Mutations in a nanobody designed against kinesin light chain-related 1

The target is the protein kinesin light chain-related 1 from rosids, possibly a single domain of it: MSLHVLVSIYSSLGRFEEAISVLERAIQVPDPPRSADHAFAAFFDHMQLGDMFSMLGQVDRSIACYEEGLKIQIEALGETDPRVRETCRFEFLCF

The starting nanobody, numbered sequentially along the chain, is: EVQLVESGGGLVKPGGSLRLSCAASGFTLSTYTMAWFRQAPGKEREFVSAIYPGDITEYARSVKGRFTISRDNAKNSLYLQMNSLRAEDTAVYYCAASRFFFGASDEKFYDYWGQGTLVTVSS

In silico complex, binder last:
């Protein structure tokens, strides 16, 4: 069973602390070869983690996760990419 | 105001193809998790396909290999290419949007929904 399937199951059950534990394991695995696909996977994991902390009301930790995701996205796409701008707007909505 | 407007439904014979469109307004589609759901007569609404930010895709088992989800950022639109259509694909198809990066197959995480477009697969 993939880690993302397990995150989906825990999320559907409202067990967000357990979903966080699974995601943190996935993020702590050393980064694979640097490619656009791996940068997007890392971005995705951090955004999911931010969502989980947001669901638990842990705003500071949620913002930290979104900022790390944004950093990864900037490195992959550049600051002027529209997707980077939308990620920045997403962080503001969490305040 | 966020709006999602589906189009492209219609009558098609088994084995045929159809492409559904969903035009989004009020947000940048590429930063949202976008999905197609469908509801056949007398059944619960079910997940068909989703595309996450970063173009990661998911498909229900019943449509994998026959349907393709995609998007066009320039037109702010979501698409579902449906090939090798079967009678059991007959349903109203809904476009939906979620701000979450998780739970793409679970309809409770989608806050924005279109009104649906009818696809009928019949001889």
């Amino acid at each position: 069973m993939s880690l993302h399937v397990l995150v989906s199951i825990y999320s559907s059950l409202g067990r967000f602390e357990e979903a966080i534990s699974v995601l943190e394991r996935a993020i702590q695995v050393p980064d694979p070869p640097r490619s656009a696909d791996h940068a997007f996977a890392a971005f995705f994991d951090h955004m999911q983690l931010g969502d989980m902390f947001s669901m638990l009301g842990q705003v500071d930790r949620s913002i930290a996760c979104y900022e790390e995701g944004l950093k990864i996205q900037i490195e992959a796409l550049g600051e002027t990419d529209p997707r980077v701008r939308e990620t920045c707007r997403f962080e503001f909505l969490c305040f | 105001e966020v709006q999602l407007v589906e189009s492209g439904g219609g009558l098609v014979k088994p084995g045929g193809s159809l492409r559904l469109s969903c035009a989004a307004s009020g947000f940048t589609l590429s930063t949202y998790t976008m999905a197609w759901f469908r509801q056949a007569p007398g059944k619960e609404r079910e997940f068909v396909s989703a595309i996450y930010p970063g173009d990661i895709t998911e498909y229900a088992r019943s449509v994998k290999g026959r349907f393709t989800i995609s998007r066009d950022n320039a037109k702010n639109s979501l698409y579902l290419q449906m090939n090798s259509l079967r009678a059991e694909d007959t349903a109203v198809y809904y476009c939906a949007a979620s701000r979450f990066f998780f739970g793409a197959s679970d309809e409770k995480f989608y806050d924005y929904w279109g009104q649906g477009t009818l696809v009928t697969v019949s001889s």

All structures and the effects of all mutations are inferred from computational predictions rather than measured.

Adding S30->R/Y52->M/D106->F to the starting binder, the first baseline, is predicted to make binding much weaker. Binder Y52 lies against target F44, while binder S30 and D106 only graze target R83 and S12, respectively. Methionine gives up a pairing of aromatic rings, which may explain part of the loss, but the variant cannot be placed reliably on the target and its contacts are unknown. The baseline stands.

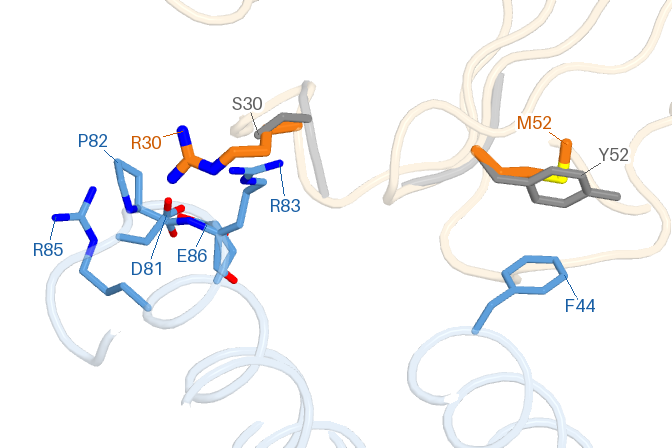
S30->R and Y52->M laid onto the baseline pose near target F44, R83 and E86, with old side chains in gray, new ones in orange and target residues in blue. Throughout, dashed lines are the polar contacts of just the one model drawn; the discussion ignores those that don't recur across predictions.

For I56->Q/R99->Q/D106->E, the predicted effect on binding is unfavorable. In the baseline, binder I56 rests on target F44 and binder R99 on target F90. Glutamine offers less nonpolar surface than isoleucine and lacks the flat, charged group with which arginine can cover a ring, so either contact could suffer. No dependable pose is available to check this, and the mutations are dropped.

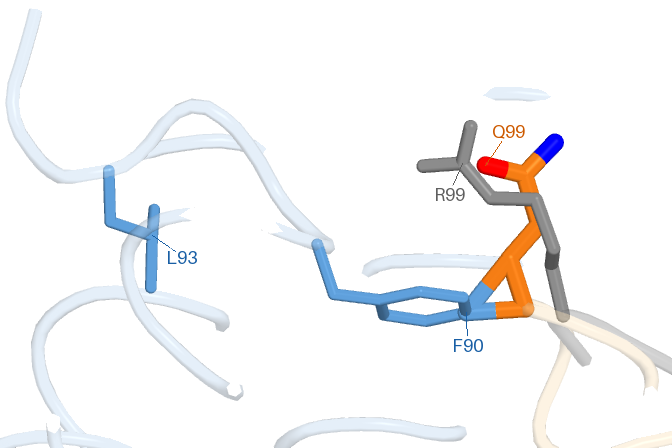
R99->Q beside target F90 and L93.

The F100->R/S105->T variant is expected to lose affinity for the target. Binder F100 sits against target D51 and M55, whereas binder S105 has no lasting contact. Arginine could in principle pair with the aspartate, at the price of a hydrophobic contact with the methionine. The variant's placement is too uncertain to show either, and the two mutations cannot be judged separately. The design is set aside.

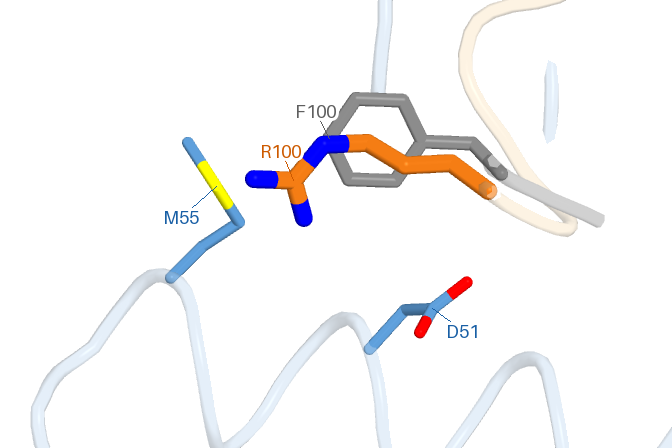
F100->R beside target D51 and M55.

The binding prediction for G54->Y/R99->V/F102->L is a loss. Binder F102, in CDR3, fits among target S11, F16, D51, M52 and M55, a largely hydrophobic patch that leucine probably fills less well. Valine also shortens the side chain reaching target F90, and tyrosine adds bulk where binder G54 skims target F40. Without a trustworthy pose, all three remain possible causes. The baseline is unchanged.

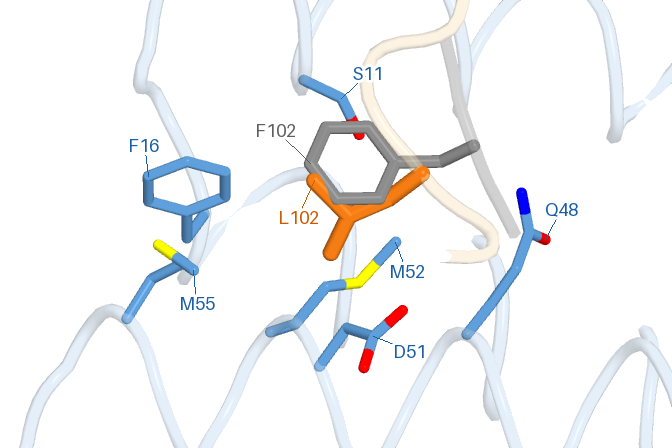
F102->L among target S11, F16, D51, M52 and M55.

Adding Y52->F/S105->D/K108->R to the binder is expected to weaken binding. Phenylalanine keeps the ring that meets target F44 but removes its hydroxyl, and arginine reshapes the group through which binder K108 hydrogen bonds to the backbone of target S12. Aspartate adds a charge at a position with no stable contact. The complex is not modelled with confidence, and the old contacts do not settle the cause. None of these mutations is kept.

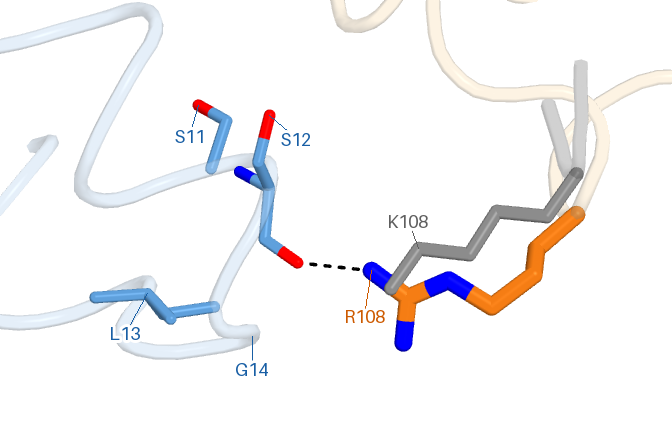
K108->R near target S11, S12, L13 and G14.

For T33->I/F100->R, the predicted effect on binding is strongly favorable, and this design becomes the baseline. The mutated residues explain little directly: binder I33, like the threonine before it, has no persistent contact, and binder R100 only brushes target D51 and M55, where phenylalanine had packed.

The new contacts appear elsewhere in CDR1. Binder T28 now rests on target R83 and forms a backbone hydrogen bond to target E86, and binder T31 meets target F43, while binder I56 in CDR2 leaves target F44. This suggests that the nanobody settles differently on the site. Since F100->R fares worse when paired with S105->T, its value seems to depend on the accompanying mutation.

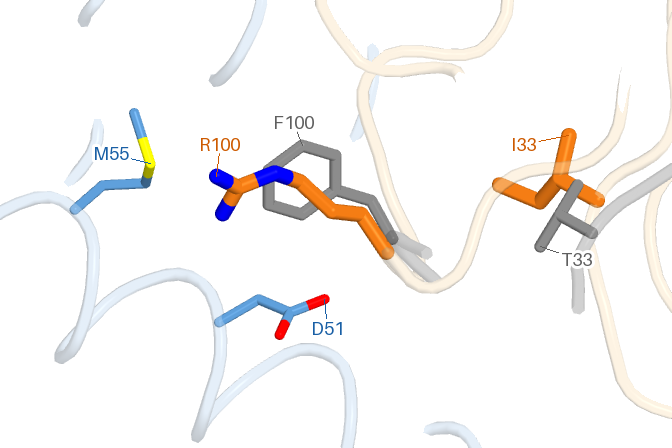
F100->R and T33->I, with target D51 and M55.

The I56->T/S105->T/F109->I variant is predicted to lose affinity. Binder F109 lies against target M55, and the isoleucine replacing it holds no contact. The other changes look small: binder position 56 stays in light contact with target S2 and H4 while losing target V5, and position 105 stays free. Uncovering the methionine is a plausible cause, even though binder F101 gains packing against target D51. The baseline is retained.

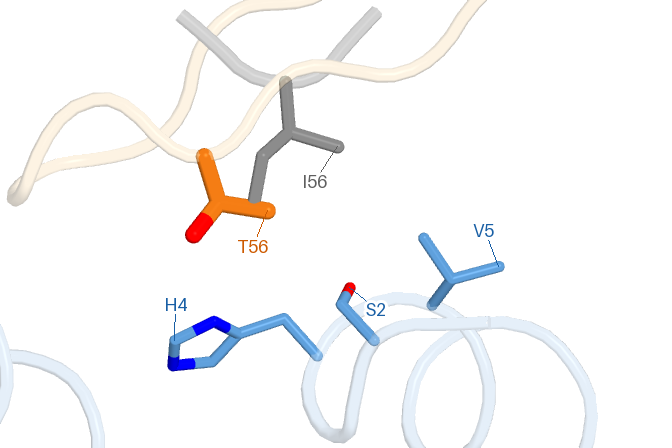
I56->T near target S2, H4 and V5.

The computed binding outcome for Y52->F/E58->H/A104->S is a large loss. All three positions converge on target S8. In the current baseline, binder Y52 hydrogen bonds to it while packing against target H4, V5 and F44, binder A104 bonds to it through the backbone, and binder E58 lies just within reach. Removing the tyrosine hydroxyl and altering its neighbors may undo this polar cluster, although the variant yields no reliable pose. It is discarded.

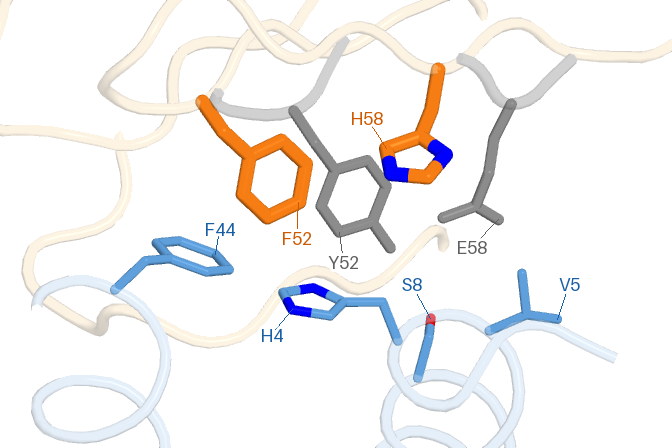
Y52->F and E58->H near target H4, V5, S8 and F44.

Adding G26->D/I56->T/S105->T is predicted to make binding tighter, and all three mutations enter the baseline. Where glycine had no stable contact, binder D26 lightly touches target E86 and R89, the latter complementary in charge. Binder T56 grazes target S2 and V5, and binder T105 grazes target S12. Elsewhere, binder F27 gains packing against target F90 and binder R100 against target D51, while binder Y32 exchanges its hydrogen bond to target E86 for packing.

The same two threonines fare worse in the company of F109->I. The difference therefore points to gaining D26, keeping F109, or both, and the new contacts suggest that the aspartate helps reposition CDR1.

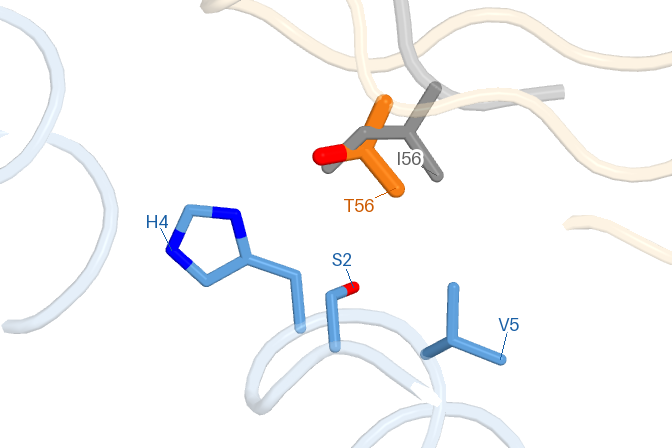
I56->T alongside target S2, H4 and V5.

For Y32->K/G103->L, the modelled effect on binding is unfavorable. Locally the changes look useful: binder K32 forms a salt bridge with target E86 and keeps the tyrosine's contact with target F90, while binder L103 gains a backbone hydrogen bond to target S8. However, binder T31 moves from target F43 to target F40 and R83, and binder R100 loses a salt bridge with target E91. These indirect changes may outweigh the new bonds, and the baseline stays.

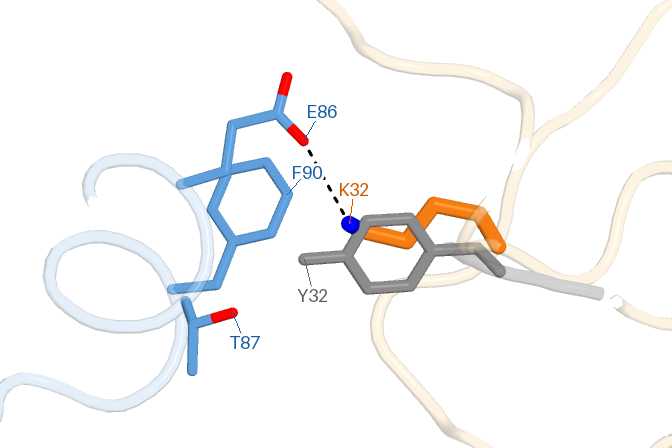
Y32->K beside target E86, T87 and F90.

The Y52->L/F102->H variant is expected to lose much of its affinity. Binder L52 still meets target H4 and F44, but the tyrosine's packing and hydrogen bond with target S8 are gone. Binder H102 hydrogen bonds to target D51 and packs against it and target M52, yet gives up target S11, F16 and M55. A smaller, more polar ring appears poorly suited to that patch, though both mutations may contribute. Neither is carried forward.

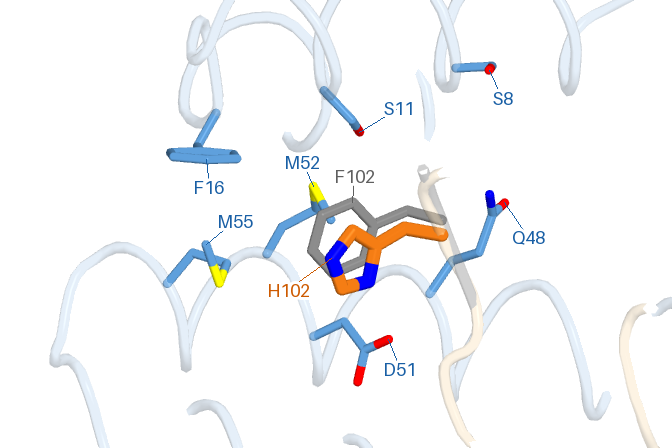
F102->H among target S11, F16, D51, M52 and M55.

The binding prediction for D26->Y/T31->R/E58->F is a large loss. In the baseline, binder D26 is near target E86 and R89, binder T31 rests on target F43, and binder E58 on target V5. Each replacement is larger, and together they remove two negative charges and add a positive one. Crowding or altered electrostatics could be responsible, but the pose is too uncertain to tell. The baseline holds.

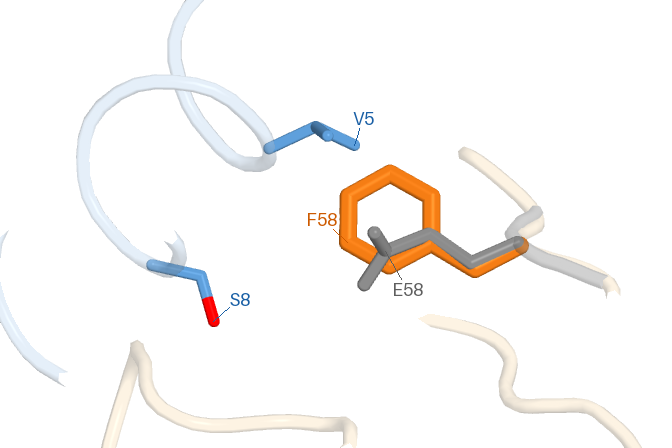
E58->F laid onto the baseline pose near target V5 and S8.

Adding D26->G/Y52->R/R100->L is predicted to weaken binding greatly. Binder R100 forms salt bridges with target D51 and E91 and a hydrogen bond with target Y66, none of which a leucine side chain can make. The design also replaces the aromatic ring lying among target H4, S8 and F44 with a flexible cation, and returns binder position 26 to glycine. No credible pose emerges to separate these effects, and the mutations are dropped.

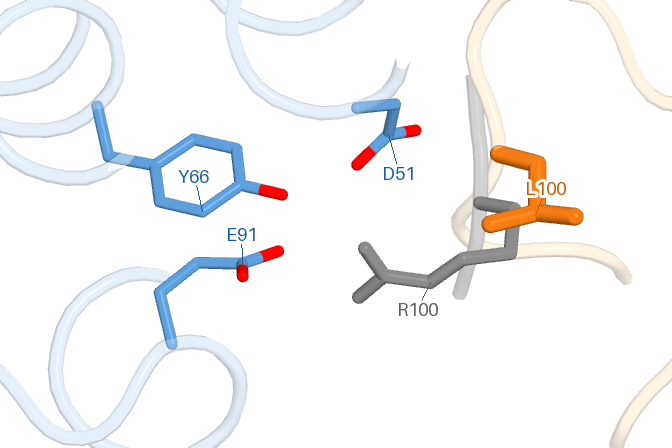
R100->L laid onto the baseline pose beside target D51, Y66 and E91.

For S30->Q/F102->N, the predicted effect on binding is strongly unfavorable. Binder S30 has no regular partner on the target, so suspicion falls on position 102, where a small polar amide replaces the ring spanning target F16, M52 and M55. The variant's contacts cannot be established, but this reading agrees with the losses of the designs carrying leucine or histidine there. The baseline is kept.

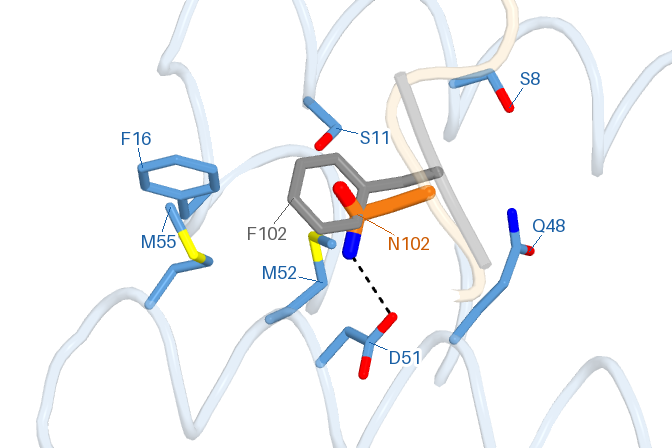
F102->N among target S11, F16, D51, M52 and M55.

The P53->L/E58->V/G103->L variant is predicted to suffer a large drop in affinity. Binder P53 lies against target F44, binder E58 against target V5, and binder G103 passes close to target S8 and S12. Proline restrains a loop and glycine permits tight turns, so replacing both may distort CDR2 and CDR3. This remains conjecture in the absence of a firm pose, and the design is not retained.

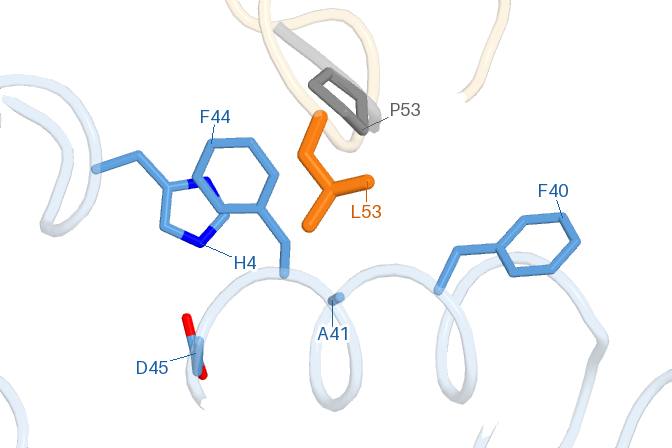
P53->L laid onto the baseline pose near target H4, F40 and F44.

The computed binding outcome for F27->N/T31->Y/I33->V is a large loss. Each of these CDR1 residues meets a target phenylalanine in the baseline: binder F27, T31 and I33 rest on target F90, F43 and F44, respectively. Asparagine and valine reduce the nonpolar surface on offer, and tyrosine may be too large for the threonine's place. The variant cannot be positioned with confidence, so no single cause is established, and the baseline remains.

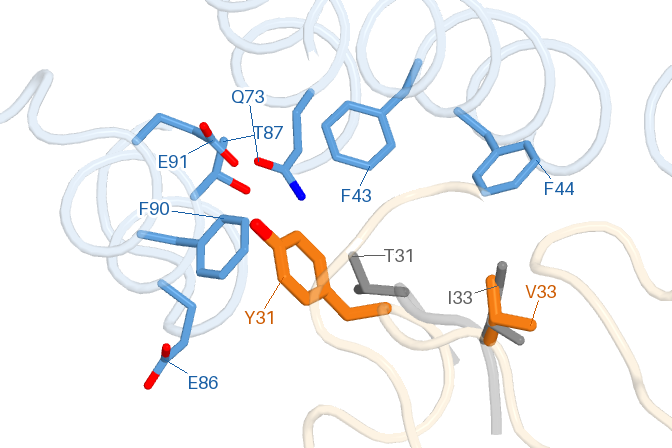
T31->Y and I33->V near target F43, F44, E86 and F90.

The best design overall carries G26->D/T33->I/I56->T/F100->R/S105->T. It is predicted to bind far better than the starting nanobody, and its interface is modelled with moderate confidence. Its sequence is: EVQLVESGGGLVKPGGSLRLSCAASDFTLSTYIMAWFRQAPGKEREFVSAIYPGDTTEYARSVKGRFTISRDNAKNSLYLQMNSLRAEDTAVYYCAASRRFFGATDEKFYDYWGQGTLVTVSS

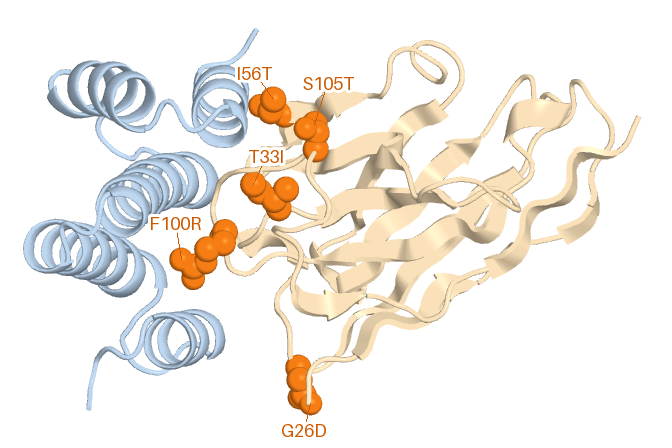
The whole final complex, with the target in pale blue, the binder in pale orange and the side chains that differ from the start as orange spheres.

Against this target, the predictions favor a CDR3 that combines aromatic bulk with a well-placed positive charge. Binder F101, which no design alters, packs against target F43, F44, M47, Q48 and D51 and makes backbone hydrogen bonds to the last two. Binder F102 covers the hydrophobic patch around target F16, M52 and M55. Next to these rings, binder R99 lies on target F90, and binder R100 links target D51, E91 and Y66. That arginine enters successfully together with I33, so the two are best treated as a pair.

In CDR2, the predictions favor tyrosine at binder position 52, with a ring for target H4 and F44 and a hydroxyl for target S8, which the backbone of binder A104 also engages. Binder P53 and E58 add packing against target F44 and V5. In CDR1, they favor hydrophobic or aromatic side chains at positions 27, 32 and 33 facing target F90 and F44, and compact threonines at 28 and 31 facing target R83, E86 and F43.

The changes to avoid are smaller or more polar residues at binder position 102, replacement of binder Y52 or R99, loss of the salt bridges made by binder R100, and added bulk at binder positions 31 and 103. Every design with one of these changes is predicted to bind less well than its baseline, although each carries other mutations too. A new hydrogen bond or salt bridge does not appear to pay when established contacts are lost along with it.